The target was a bacterial DUF4325 domain-containing protein, possibly a single domain of it, with this sequence: MKVELKKFGEILTSRPSGREAGLTIKAYFKPKPGDRIELDFTGVLAMGPSWLDEVLTALRSEYGKERVICLPSENASVSESLGIIEQQPGQQS

The starting design was an 86-residue helical minibinder: NIYSKAFIKLINLFIIFMAKAYRSGGISDKEFEKKYKDYAKMIKDLVKKETKDPKIIKEENEAIGDLADTYGFVKEKIKERKKALQ

The site was a mix of loops and helices, which the binder met mainly through its first and third helices. Near the binder's N-terminus, Y3 and F7 lay against target I11, while N1 and I8 covered target L45. Further along helix 1, binder N12 hydrogen-bonded to target S77 and the L45 backbone, binder A19 and Y22 rested on target I84, and binder R23 formed a salt bridge with target E80. Helix 3 ran past the target's T13 to R15 stretch and the helix bearing P49, S50 and D53.

All the structures and binding effects described here were computed, and none was measured. Each mutant was built on the best design up to that point, the current lead, and compared with it.

As a result of T70D, the binder gained predicted affinity. The original threonine, in helix 3, had touched target P49 and hydrogen-bonded to the backbone of target T13. The aspartate gave up that bond, settled against target G48 and P49, and hydrogen-bonded to both the backbone and the side chain of target S50. Backbone NH groups near the start of a helix are good partners for a short carboxylate, which may explain the gain. Binder F73 lost touch with target R15 and S50, but the mutant still became the current lead.

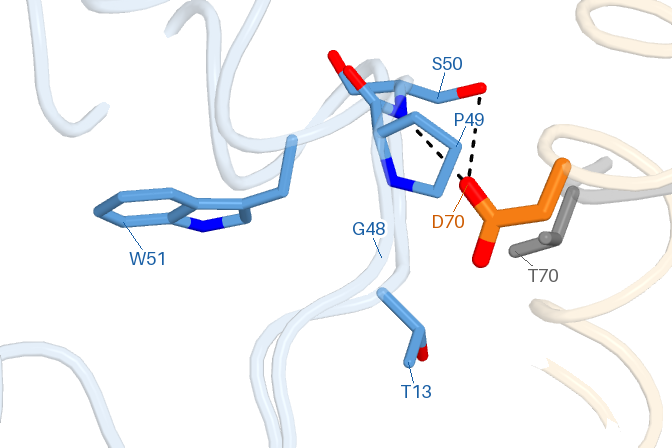
T70D near target T13, G48, P49, S50 and W51, with the old side chain in gray, the new one in orange and target residues in blue. Only one of the repeated predictions is pictured each time, with dashes for its possible hydrogen bonds; the description keeps to bonds found in a majority of the models.

In the I8R mutant, modelled binding was weaker than in the current lead. Both the old and the new side chain at this helix 1 position leaned on target L45, and binder K77 even picked up a contact with target I84. A flexible, charged arginine was probably a poorer neighbour for leucine than a compact, hydrophobic isoleucine. I8 stayed.

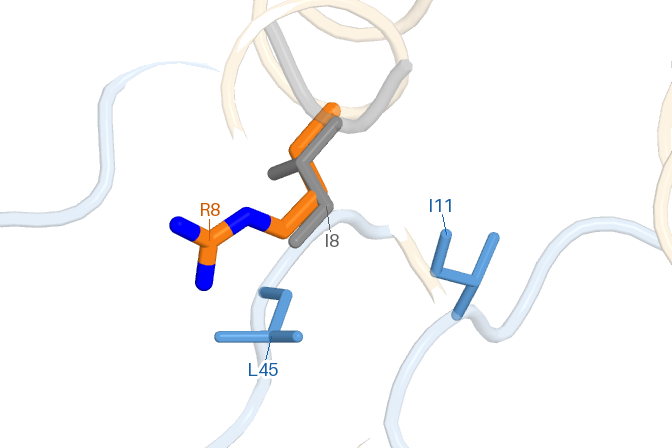
The binder's I8R mutation beside target I11 and L45.

Evaluating N1Y/F73M suggested poorer binding. At the binder's N-terminus, tyrosine failed to keep the asparagine's contact with target L45. In helix 3, methionine retained the phenylalanine's partners, target P49, D53 and I85, and added S50, while binder K77 reached target I84. The lost terminal contact or the exchange of a rigid ring for a flexible chain could have been responsible, but the mutations were not tried separately. Neither was kept.

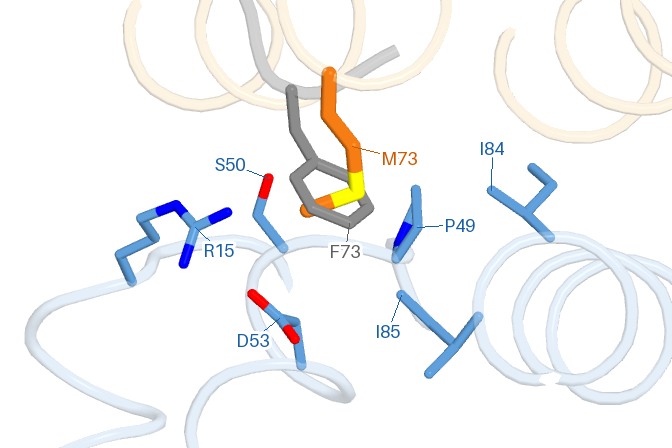
F73M among target R15, P49, S50, D53, I84 and I85.

Introduced into the binder, F73K severely compromised predicted affinity. The phenylalanine had nestled against target P49, D53 and I85, whereas the lysine mutant could not be placed reliably on the target, leaving no new contacts to inspect. Lysine might look like a natural partner for target D53, but any such attraction apparently could not make up for putting a charge where a hydrophobic ring had been. The mutation was dropped.

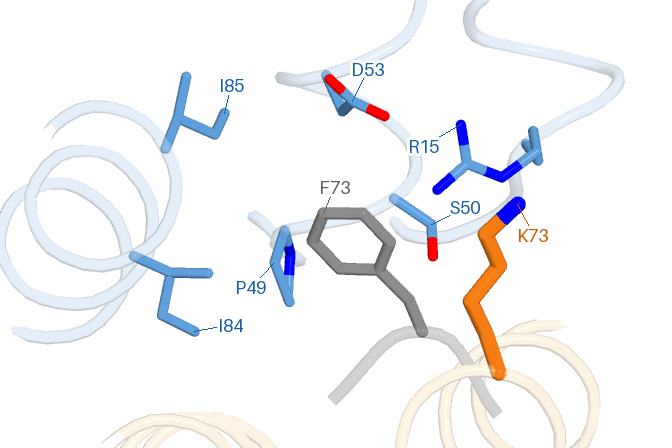
F73K with target R15, P49, S50, D53, I84 and I85.

The bottom line on I8R/D70K was far poorer predicted binding. No trustworthy arrangement of the complex emerged here either. I8R alone had done less harm on the same lead, so the extra damage pointed to D70K. A lysine side chain cannot accept hydrogen bonds as aspartate does, and its length and positive charge probably suited the spot beside target G48, P49 and S50 badly. The current lead still carried only T70D.

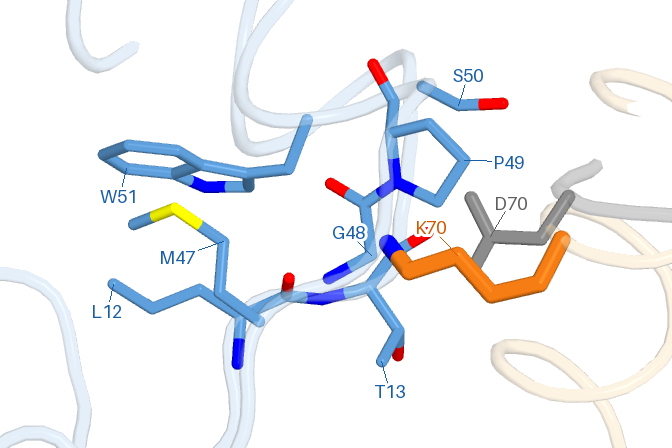
D70K laid onto the earlier design's pose, with target L12, T13, M47, G48, P49, S50 and W51.

With K30E, affinity was expected to stay about where it was. This position lay in binder helix 2, and neither lysine nor glutamate made a lasting contact with the target. Even a full charge reversal seemed to matter little so far from the interface, and it was not carried forward.

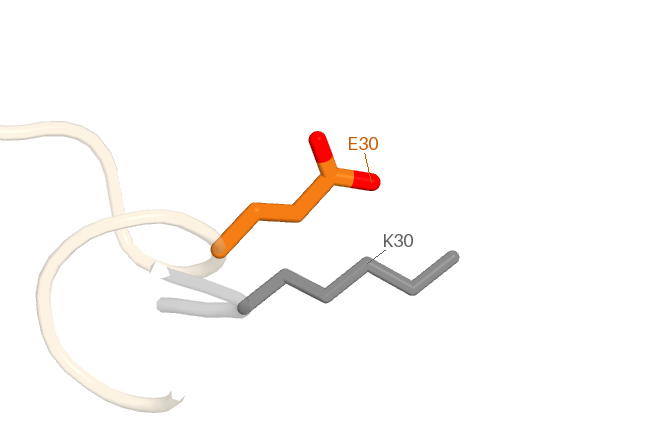
K30E on the binder, with no target residue close enough to draw.

K77Y resulted in a loss of predicted affinity. The lysine, in helix 3, had only grazed target I84. The tyrosine lay against target Q87 and Q88 and hydrogen-bonded to the Q87 backbone, and binder D66 gained a hydrogen bond to target T13. These contacts did not explain the decline, a reminder that a busier interface need not be a better one. K77 was retained.

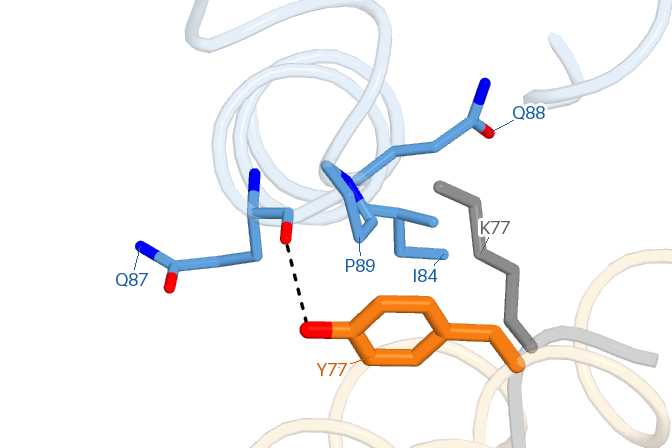
K77Y alongside target I84, Q87, Q88 and P89.

In the A6K/G72E mutant, the computed hold on the target was stronger than in the current lead. Neither position 6 in helix 1 nor position 72 in helix 3 touched the target steadily, before or after. The contact that appeared was elsewhere, a hydrogen bond from the backbone of binder A63 to target T13. Replacing glycine often steadies a helix, so G72E may have firmed up the segment carrying binder D70 and F73, but its share could not be separated from that of A6K. Both mutations joined T70D in the current lead.

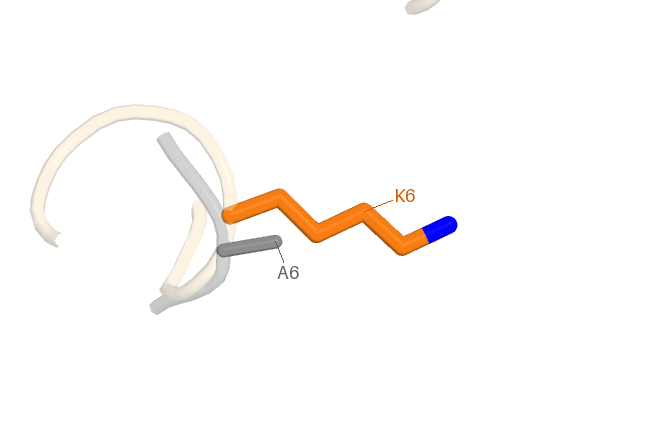
A6K on the binder, with no target residue near enough to show.

Placing A19E in the binder badly compromised its modelled affinity. The small helix 1 alanine had fitted against target E80 and I84. Glutamate kept both neighbours but brought its own negative charge close to target E80, making repulsion the likely cause. Other contacts disappeared too: binder I11 left target A46, binder A63 lost its bond to target T13, and binder R81 lost one to the backbone of target Q91. The alanine stayed.

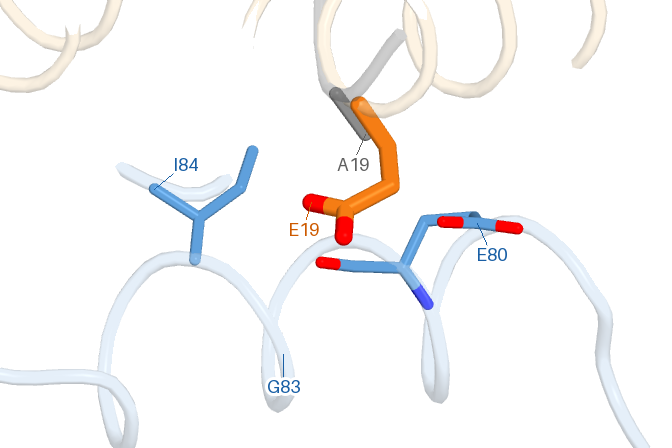
A19E facing target E80, G83 and I84.

For L85R, the computed verdict was poorer binding. The leucine, at the end of helix 3, had rested on target G90, while arginine found no stable partner. The hydrogen bonds from binder A63 to target T13 and from binder R81 to target Q91 also went. A hydrophobic side chain here may have helped hold the target's C-terminal loop against the binder, and L85 was kept.

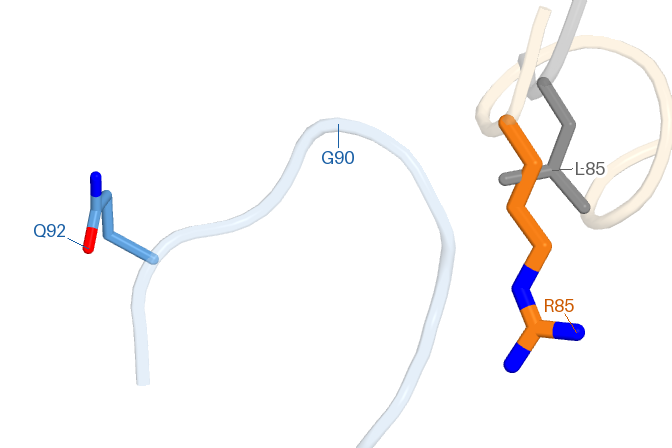
L85R next to target G90 and Q92.

With D70A, affinity was expected to fall. Alanine still touched target P49 and made a hydrogen bond to target S50 through its own backbone, but the aspartate's side-chain bonds to S50 and its contact with target G48 were gone. Surrounding contacts shifted as well, with binder L67 meeting target T13 and binder I15 leaving target G48, among other changes. The result supported the idea that the carboxylate itself mattered, and D70 remained.

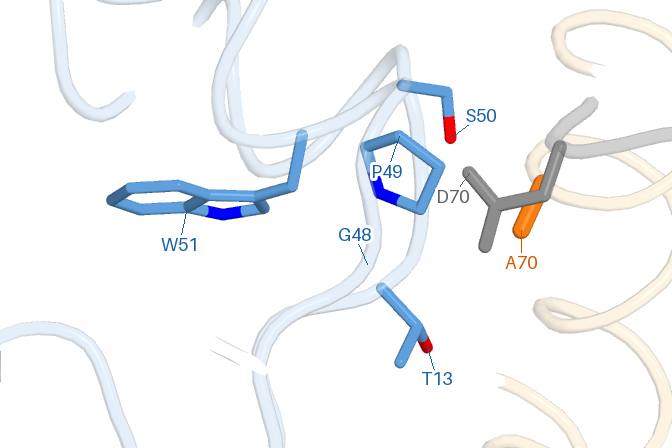
D70A with target T13, G48, P49, S50 and W51.

As a result of D70W, a great deal of predicted affinity was lost. Tryptophan spread across target T13, G48 and P49 and hydrogen-bonded to the T13 backbone, as the starting threonine had, but made no bond to target S50. Binder I15, A63 and D69 also lost contacts with target G48, T13 and R15, respectively. The large ring probably crowded the site on top of removing the carboxylate, which would explain why it fared worse than alanine. It was discarded.

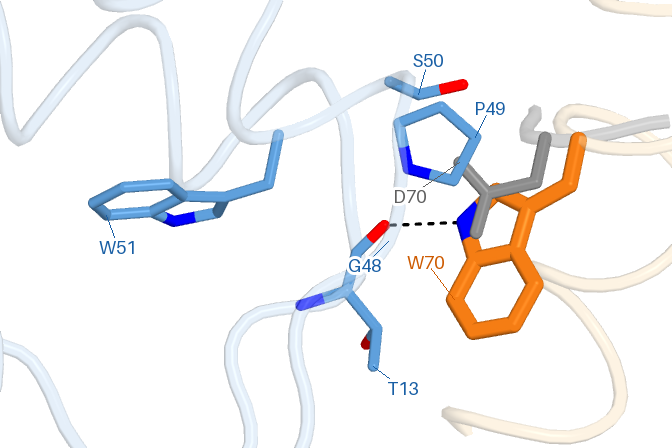
D70W beside target T13, G48, P49, S50 and W51.

The A40I mutant was predicted to bind more strongly than the current lead. Neither alanine nor isoleucine at this helix 2 position had a persistent contact with the target, so the effect was presumably indirect. Binder N1 gained a contact with target E10, binder L67 met target T13, and binder Y22 recovered the hydrogen bond to the target Q87 backbone seen in the starting design. In exchange, binder I15 left target G48 and binder A63 lost its bond to target T13. The larger hydrophobic side chain may have improved packing between the binder's own helices. A40I was carried forward.

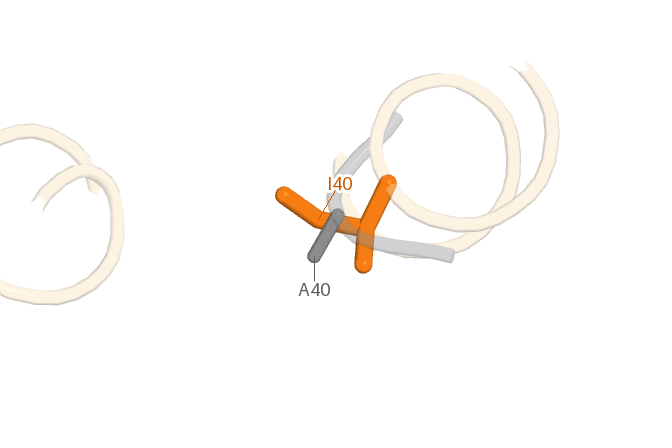
A40I on the binder, with no target residue within drawing range.

Modelling R81L suggested poorer binding. From helix 3, the arginine had lain against target P89 and hydrogen-bonded to target S93 and the backbones of P89 and Q91. Leucine kept the touch on P89, but its side chain had no hydrogen bonds to offer. Binder F73 gained a contact with target I84, while binder Y22, V74 and A84 lost packing against target Q87, I84 and P89, respectively. The target's C-terminal loop seemed to favor a long hydrogen-bond donor, and R81 stayed.

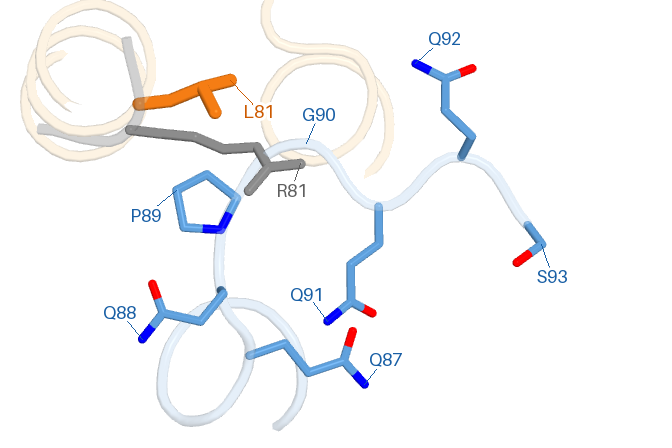
R81L along target Q87, Q88, P89, G90, Q91, Q92 and S93.

Once in the binder, L85A gave a lower computed affinity. Alanine lost the leucine's contact with target G90, and binder R81 lost its bonds to the backbones of target P89 and Q91. Target I84 also traded a contact with binder V74 for one with F73. Since both a longer, charged replacement and a shorter, nonpolar one had disturbed binder R81, the leucine probably helped keep the target loop within that arginine's reach. The mutation was set aside.

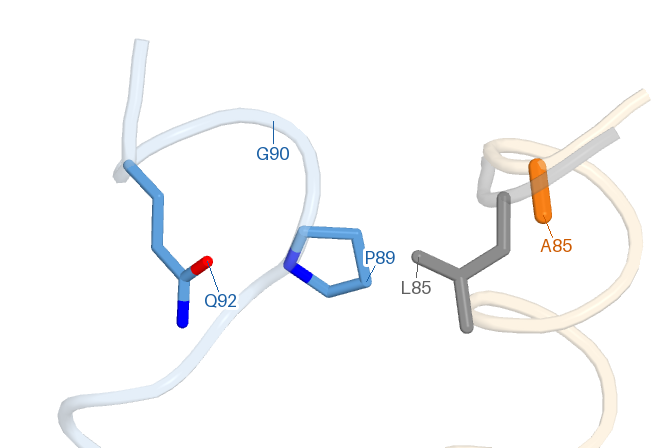
L85A near target P89, G90 and Q92.

The upshot of F73Q was much poorer predicted binding. Glutamine still touched target P49 and formed hydrogen bonds to target R15, S50 and D53, but it gave up the ring's packing against target D53 and I85. The backbones of binder D69 and D70 gained bonds to target S50, while binder N12, I15 and R81 lost contacts with target S77, P49 and P89, respectively. Polar groups must shed water to pair up at an interface, so the new bonds probably repaid too little of the lost hydrophobic burial. F73 was kept.

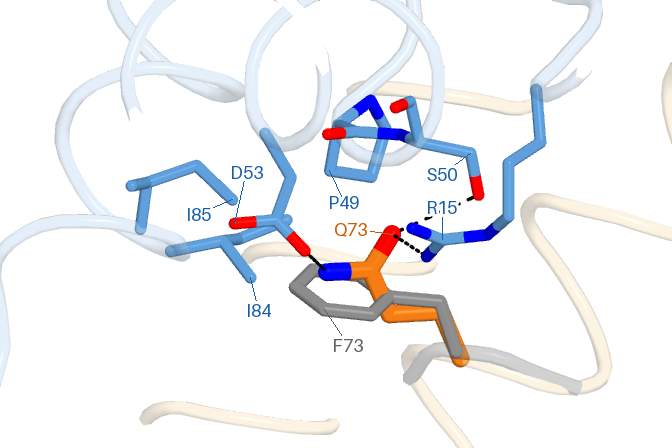
F73Q surrounded by target R15, P49, S50, D53, I84 and I85.

The best design overall was A6K/A40I/T70D/G72E, which had a confidently modelled interface and was predicted to bind far better than the start. Its sequence was: NIYSKKFIKLINLFIIFMAKAYRSGGISDKEFEKKYKDYIKMIKDLVKKETKDPKIIKEENEAIGDLADDYEFVKEKIKERKKALQ

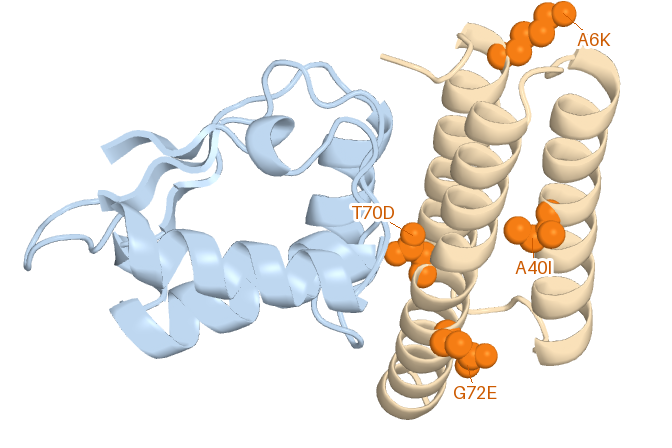
The whole final complex, with the target in pale blue, the binder in pale orange and the side chains that differ from the start as orange spheres.

Against this target, the predictions favored two anchors on binder helix 3. One was a short, acidic side chain at position 70 to hydrogen-bond with target S50, where aspartate outranked threonine, alanine and tryptophan, and lysine deepened the loss from I8R. The other was a hydrophobic ring at position 73 against target P49, D53 and I85, where lysine and glutamine were both very costly. Toward the end of that helix, they favored the hydrogen-bond donor R81 and the bulky, nonpolar L85 along the target's C-terminal loop, and lysine over tyrosine at position 77.

On binder helix 1, the predictions preferred a hydrophobic residue at position 8 against target L45 and a small, uncharged one at position 19, where an acid beside target E80 was a change to avoid. Binder N12, Y22 and R23 supplied polar contacts in the final model, though they were never varied. Positions outside the interface also deserved attention, since A40I and the A6K/G72E pair improved predicted binding without steadily touching the target, perhaps by supporting the helices that did.